User: The target is a RusA family crossover junction endodeoxyribonuclease.

Target sequence: MKSITLVLPYPISANRYWRTYMPKGFKAPVTTLSAEAKAYKKLVAGIIHRAGVRKPFDGRVAVDIALYPHRPQDWARRAKKDPECWDDDVQCIDLDNANKVLLDSLKGLVFHDDKWVRKLFGERMEPDGDARVVVTITQLVPERAQQGLFAARQKHRATRGNDGTCSSTETLGSLGGRHRKLASNLRGD

Starting nanobody, numbered sequentially: QVQLVESGGGVVQPGRSLRLSCAASGFTFSRYDMGWYRQAPGKQRELVASIGHTGRLINYADSVKGRFTISRDNSKNTMYLQMNSLKPEDTAVYYCAKPKPNGYFDEAAYWGQGTQVTVSS

Co-folded model of the target and the binder:
Amino acid sequence: MKSITLVLPYPISANRYWRTYMPKGFKAPVTTLSAEAKAYKKLVAGIIHRAGVRKPFDGRVAVDIALYPHRPQDWARRAKKDPECWDDDVQCIDLDNANKVLLDSLKGLVFHDDKWVRKLFGERMEPDGDARVVVTITQLVPERAQQGLFAARQKHRATRGNDGTCSSTETLGSLGGRHRKLASNLRGD
Amino acid sequence: QVQLVESGGGVVQPGRSLRLSCAASGFTFSRYDMGWYRQAPGKQRELVASIGHTGRLINYADSVKGRFTISRDNSKNTMYLQMNSLKPEDTAVYYCAKPKPNGYFDEAAYWGQGTQVTVSS
Repeated sequence: MKSITLVLPYPISANRYWRTYMPKGFKAPVTTLSAEAKAYKKLVAGIIHRAGVRKPFDGRVAVDIALYPHRPQDWARRAKKDPECWDDDVQCIDLDNANKVLLDSLKGLVFHDDKWVRKLFGERMEPDGDARVVVTITQLVPERAQQGLFAARQKHRATRGNDGTCSSTETLGSLGGRHRKLASNLRGD
Repeated sequence: QVQLVESGGGVVQPGRSLRLSCAASGFTFSRYDMGWYRQAPGKQRELVASIGHTGRLINYADSVKGRFTISRDNSKNTMYLQMNSLKPEDTAVYYCAKPKPNGYFDEAAYWGQGTQVTVSS
């Protein structure tokens, strides 16, 4: 089973990522990538290549998105007043918009297509300084395919000890799973 | 300076349990994914279990799934591996590892010294 973690730039909002317009001579609107989206995808692709990712994972994947909004200048005053909830009103893009942009940016590079994303987790994190997103992608092996392959290929596989399952009951933590004390100089170094 | 110190290894009979600990220092433990790896004599090091920095994403090698449990206590800067129903094929040196910031979990940036686990009758 393989997993990769990527520290990516804070995503632009979906309404800045996608543009819809009516081209001359067209009878219906067209949706395309904005210039900002193309720039974001290039940054993401660069990070993926420097991380040593040579090809997408084959088959099913799980994608875990930890979104860190920018820490406001007055964070210390807010945290002193309400240590557990001070970040509730910190400005942040919506998780569903972030998920859409991030999946589009990773598609074709870390996994082949959105249909292979069998699990998707998202959490808005307490800000700790730099705005960013931490994405973990895990290759999943279907349990039925593992069982059939194991039965047919048992001699070949006996020495490797491998294969994940495709069964998943991993529940996304509550949306309130934030509120951990920030205690690090996190850059994901 | 990053330091990872494993403990809890030993010699046990098949079917018994051991609990490994990894004490971490020199970095903000709660911000990093962590993993347990093992290496049997003459074999390549393999990932046994990994745990995400949020504790939400946990992965096991198929050979240990259902028998081993990874956990972490960020207040103590410590990661654990509970190993139940131990088998002779679990005999290896077990390493705590901190992965590279951008990369595969099987490409660790820092390794502990390791702790020996021996399962024999």

All structures and binding outcomes here are model predictions, not measurements.

If Thr28Gln is made in the nanobody, does binding to the target suffer?

Advisor: No, it is predicted to hold steady. Thr28, in CDR1, has no lasting contact with the target. The mutant cannot be placed reliably, so what glutamine does there is unclear. The starting nanobody remains the working design.

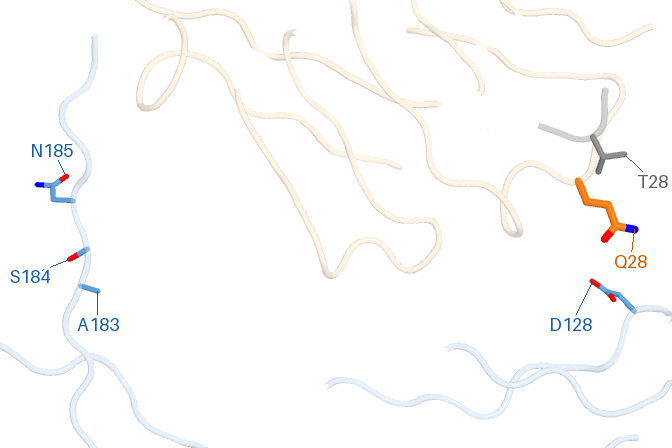
Thr28Gln, with the old side chain in gray, the new one in orange, and target Asp128, Ser184 and Asn185 in blue. Here and below, any dashes link polar atoms that lie close in one sampled model; the text counts only contacts that most of the models share.

User: Is Tyr104Trp likely to strengthen binding?

Advisor: No, the prediction is that it weakens it, so tyrosine stays. Tyr104, in CDR3, rests against a hydrophobic patch formed by target Ile4, Val53 and Phe57. Tryptophan may be too bulky for that patch, though the mutant's pose is too uncertain to tell.

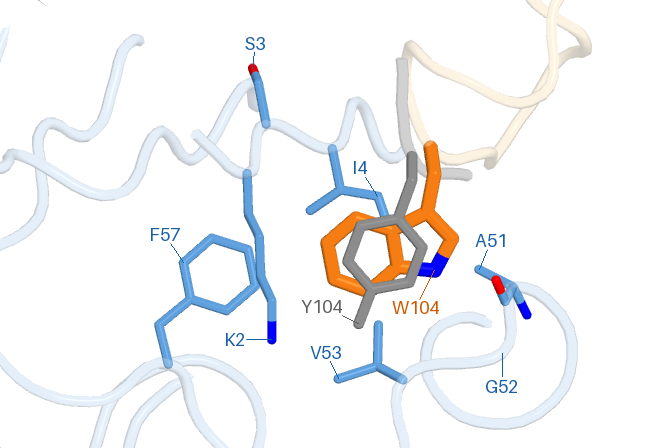
Tyr104Trp, shown with target Ile4, Val53 and Phe57.

User: Is binding worse or better with Tyr104Phe?

Advisor: Neither; predicted binding is about the same. The pose shifts, but phenylalanine meets the same target residues, Ile4, Val53 and Phe57. This suggests that the ring matters more than its hydroxyl. The working design keeps Tyr104.

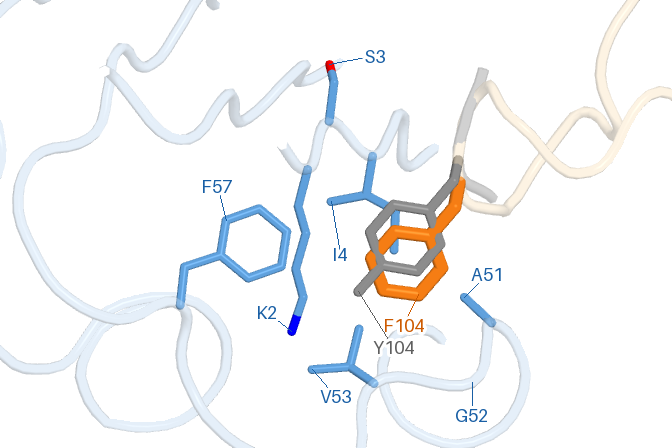
Tyr104Phe, shown with target Ile4, Val53 and Phe57.

User: Would binding suffer with Phe105Leu?

Advisor: No, it is actually predicted to improve, and this mutant becomes the working design. Either residue at this CDR3 position lies against target Ser3 and forms a backbone-to-backbone hydrogen bond with it. The pose moves, and leucine may fit more easily beside the target strand, but the contacts alone do not explain the gain.

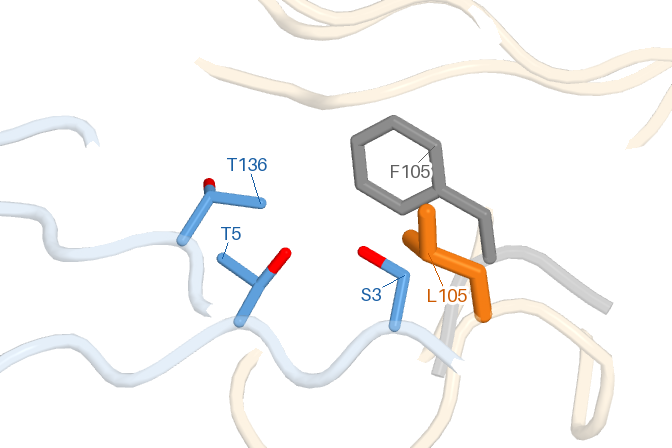
Phe105Leu with Ser3, Thr5 and Thr136 of the target.

User: Is His53Leu likely to strengthen binding?

Advisor: Yes, according to the prediction, and the swap is carried forward. In CDR2, His53 touches target Ala66 and Val134. Leucine keeps only Val134, while the pose adjusts and binder Leu57 gains contact with target Ala62. A nonpolar side chain plausibly suits this hydrophobic part of the sheet better than a polar ring.

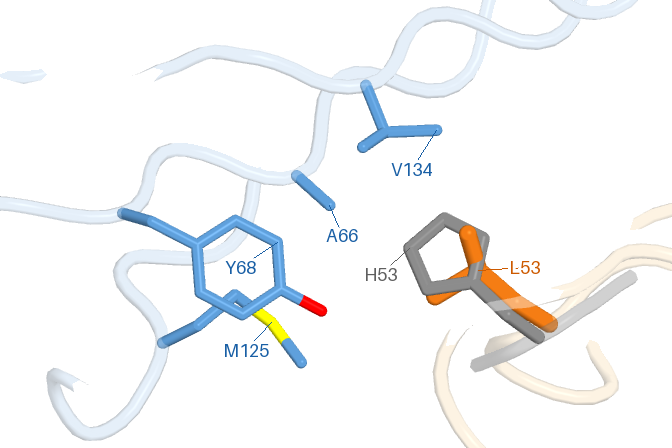
His53Leu with target Ala66, Tyr68, Met125 and Val134.

User: Is binding worse or better with Leu105Val?

Advisor: Worse, as modelled, so Leu105 stays. Valine preserves the hydrogen bond and packing with target Ser3, but the nanobody shifts and its Asp33 no longer rests on target Thr136. A shorter side chain that branches next to the backbone may sit less well along this strand.

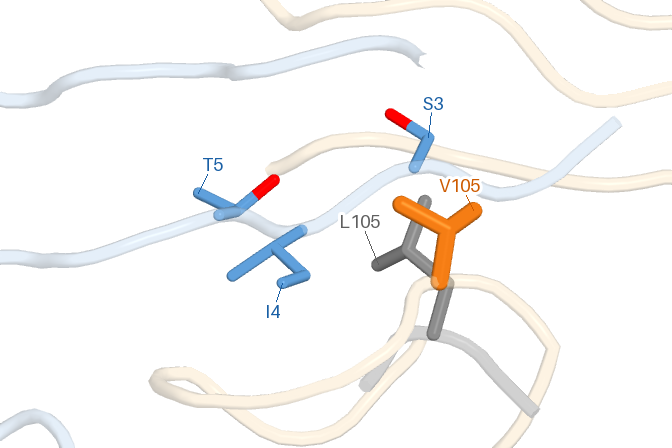
Leu105Val with target Ser3, Ile4 and Thr5.

User: If Leu105Phe is made now, does binding suffer?

Advisor: Yes, predicted binding suffers badly. Restoring phenylalanine retains the contacts with target Ser3, but the pose changes. Binder Asp33 loses its hydrogen bond and packing with target Thr136, and binder Asp106 loses a salt bridge to target Lys2. The ring seems to disturb the surrounding interface, and the working design keeps leucine.

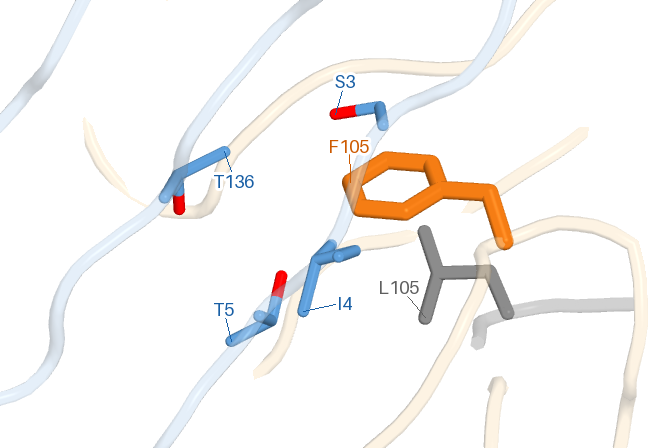
Leu105Phe with target Ser3, Ile4, Thr5 and Thr136.

User: Is Ile58Pro likely to strengthen binding?

Advisor: No, it is expected to be neutral, and it is not adopted. Neither residue at this CDR2 position consistently reaches the target. Binder Asp33 and Leu57 both lose their packing against target Thr136, apparently at little cost.

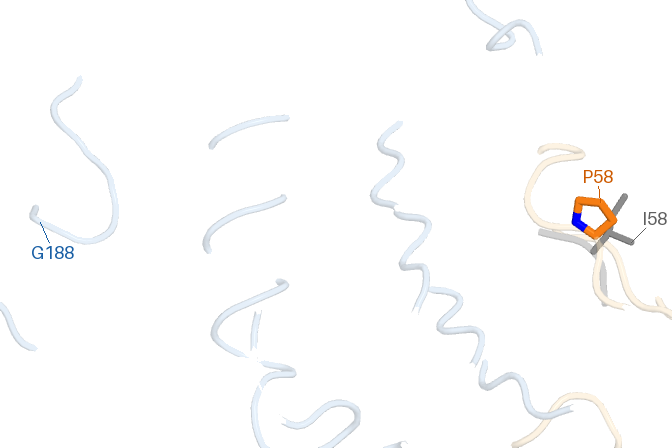
Ile58Pro, shown with target Gly188.

User: Does Gly103Ser make binding worse or better?

Advisor: Worse, by prediction, so glycine stays in CDR3. The backbone hydrogen bond to target Thr5 survives, and binder Asn102 adds its own to that residue. However, the pose shifts and the salt bridge from binder Asp106 to target Lys2 disappears. There may be little room for a side chain where the backbones pair.

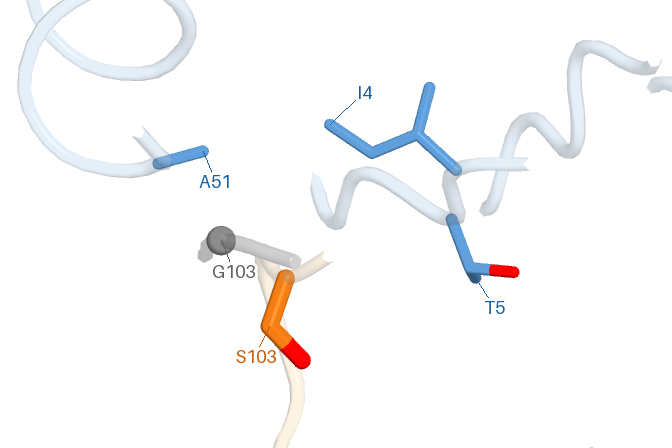
Gly103Ser with target Ile4, Thr5 and Ala51.

User: Would Gly52Thr in the nanobody hurt binding?

Advisor: No, computed binding improves greatly, making this mutant the working design. Glycine at this CDR2 position has no stable target contact. Threonine hydrogen-bonds to target Asp64 and nestles against both Asp64 and Thr136, while binder Leu57 lets go of Thr136. It appears to fill unused space and give the target's carboxylate a hydroxyl partner.

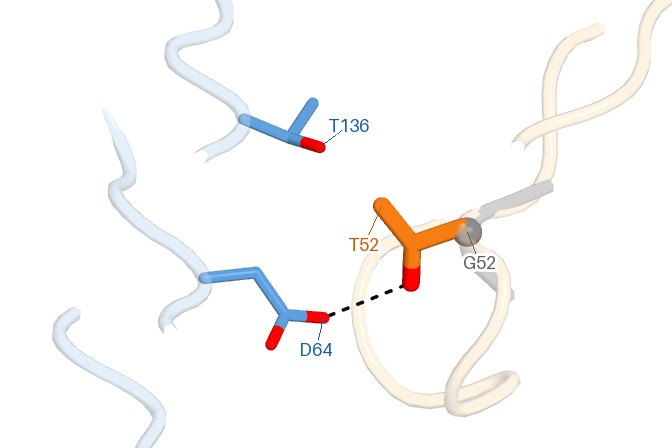
Gly52Thr with target Asp64 and Thr136, the old binder overlaid on the new pose.

User: Is Asp33Asn likely to strengthen binding?

Advisor: No, it is predicted to weaken it, and Asp33 remains. This CDR1 aspartate hydrogen-bonds to target Thr5 and Thr136 and also packs against Thr136. Asparagine keeps the bonds but loses the packing. A charged carboxylate may also be the better acceptor for these threonine hydroxyls.

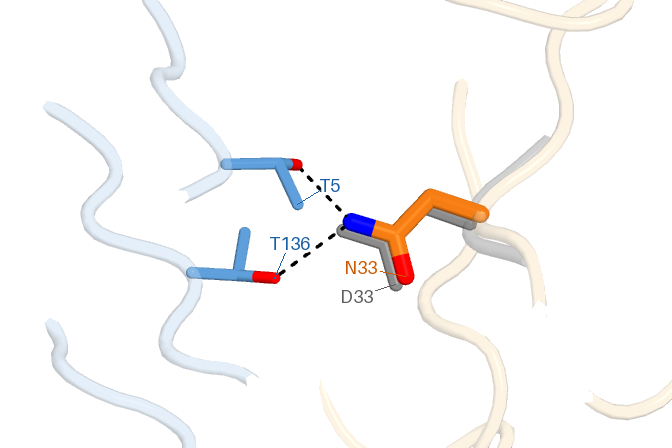
Asp33Asn with target Thr5 and Thr136.

User: Is binding worse or better with Gly103Thr?

Advisor: Far worse in the prediction, so Gly103 is retained. The backbone bond to target Thr5 persists in a shifted pose. Binder Asn102 even gains a backbone bond to Thr5, and binder Leu53 reaches target Ala66, so the contacts do not account for the drop. Crowding is a reasonable inference, since serine hurts and the larger threonine hurts greatly.

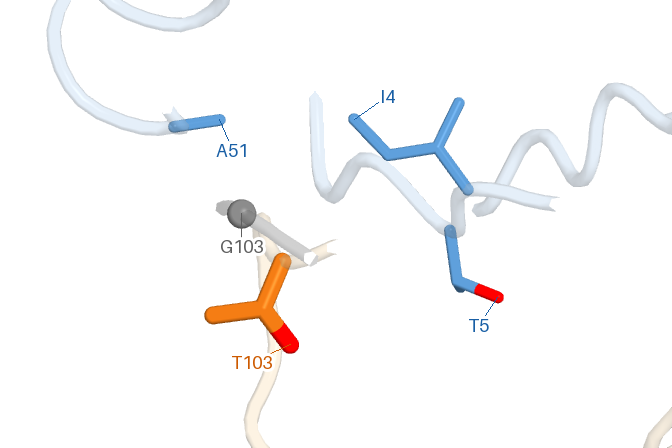
Gly103Thr with target Ile4, Thr5 and Ala51.

User: If Ser30Gln is made, does binding suffer?

Advisor: No, it is expected to hold steady. Ser30, in CDR1, has no regular partner on the target, and the longer glutamine only grazes target Tyr68, probably too lightly to matter. The working design is unchanged.

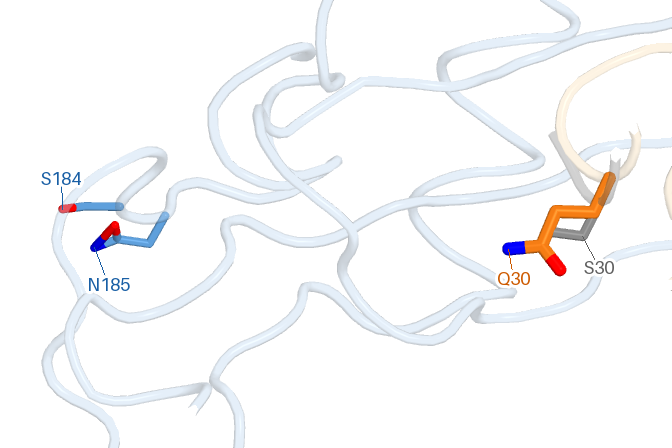
Ser30Gln, shown with target Ser184 and Asn185.

User: Is Ser30Asn likely to strengthen binding?

Advisor: No, the prediction is neutral, and serine stays. The pose shifts and the shorter amide just brushes target Tyr68, adding little where serine has no firm contact.

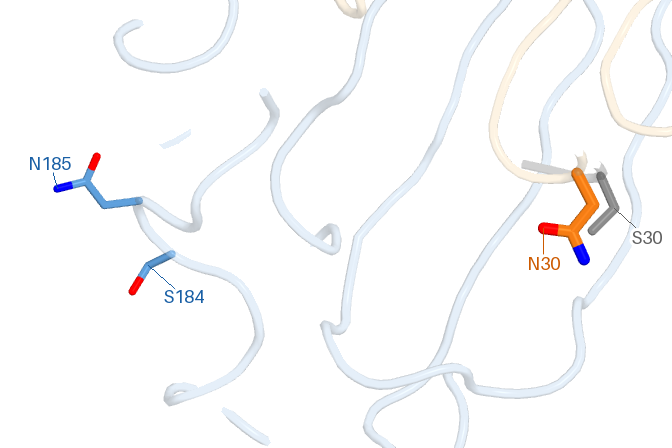
Ser30Asn, shown with target Ser184 and Asn185.

User: Is binding worse or better with Leu105Ile?

Advisor: Worse, as computed, so the working design keeps Leu105. Isoleucine makes the same backbone bond and packing with target Ser3, although the pose moves. Because it matches leucine in size, shape is the likely cause: like valine, it branches right beside the backbone.

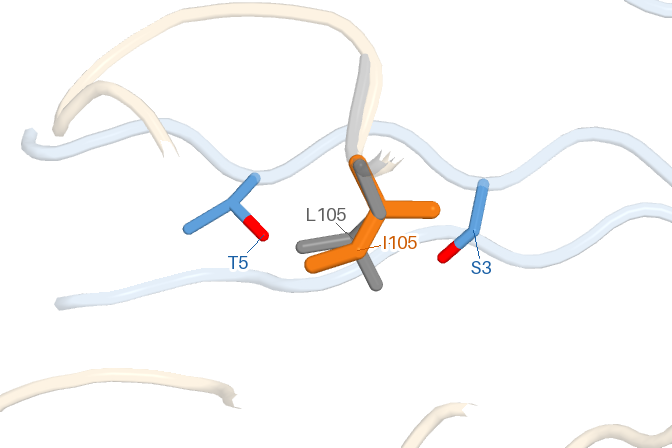
Leu105Ile with target Ser3 and Thr5.

User: Would binding suffer with Ser30Glu?

Advisor: No, modelled binding stays about level, and the swap is not kept. Neither serine nor glutamate holds a contact with the target. Together with the amide mutants, this suggests a tolerant position at the rim of the interface.

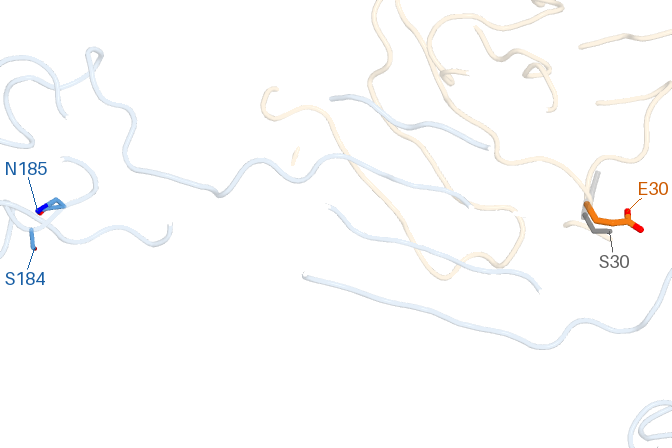
Ser30Glu, shown with target Ser184 and Asn185.

User: Which design ranks highest overall?

Advisor: The one carrying Gly52Thr + His53Leu + Phe105Leu. It is predicted to bind far better than the starting nanobody, and its interface is modelled with confidence.

Its sequence: QVQLVESGGGVVQPGRSLRLSCAASGFTFSRYDMGWYRQAPGKQRELVASITLTGRLINYADSVKGRFTISRDNSKNTMYLQMNSLKPEDTAVYYCAKPKPNGYLDEAAYWGQGTQVTVSS

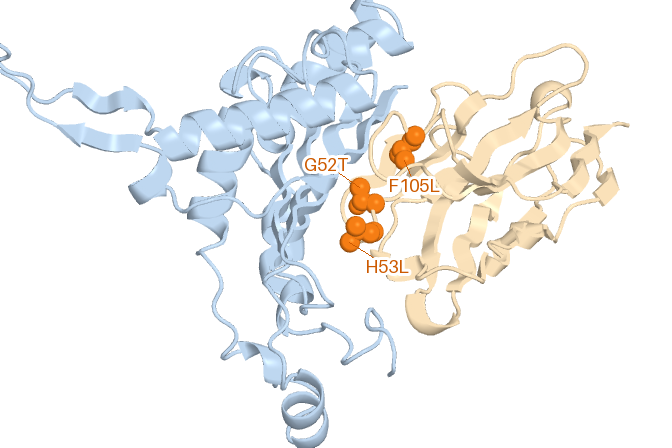
The whole final complex, with the target in pale blue, the binder in pale orange and the side chains that differ from the start as orange spheres.

User: What does this target want from a binder?

Advisor: The predictions favor a CDR3 that pairs its backbone with the target strand at Ser3 and Thr5. That works best with glycine at binder position 103, tyrosine or phenylalanine at 104 against target Ile4, Val53 and Phe57, and leucine at 105.

Across the sheet, they favor threonine at binder position 52 for target Asp64 and Thr136, nonpolar leucine at 53 for target Val134, and aspartate at 33 for target Thr5 and Thr136. In the final model, binder Arg31 and Arg56 also form salt bridges with target Asp128 and Glu123, respectively, and binder Leu57 lies on the sheet around target Ala62 and Phe121, though no mutant tests these positions.

The swaps at binder positions 28, 30 and 58 make little predicted difference. The predictions argue against serine or threonine at 103, tryptophan at 104, asparagine at 33, and phenylalanine, valine or isoleucine at 105.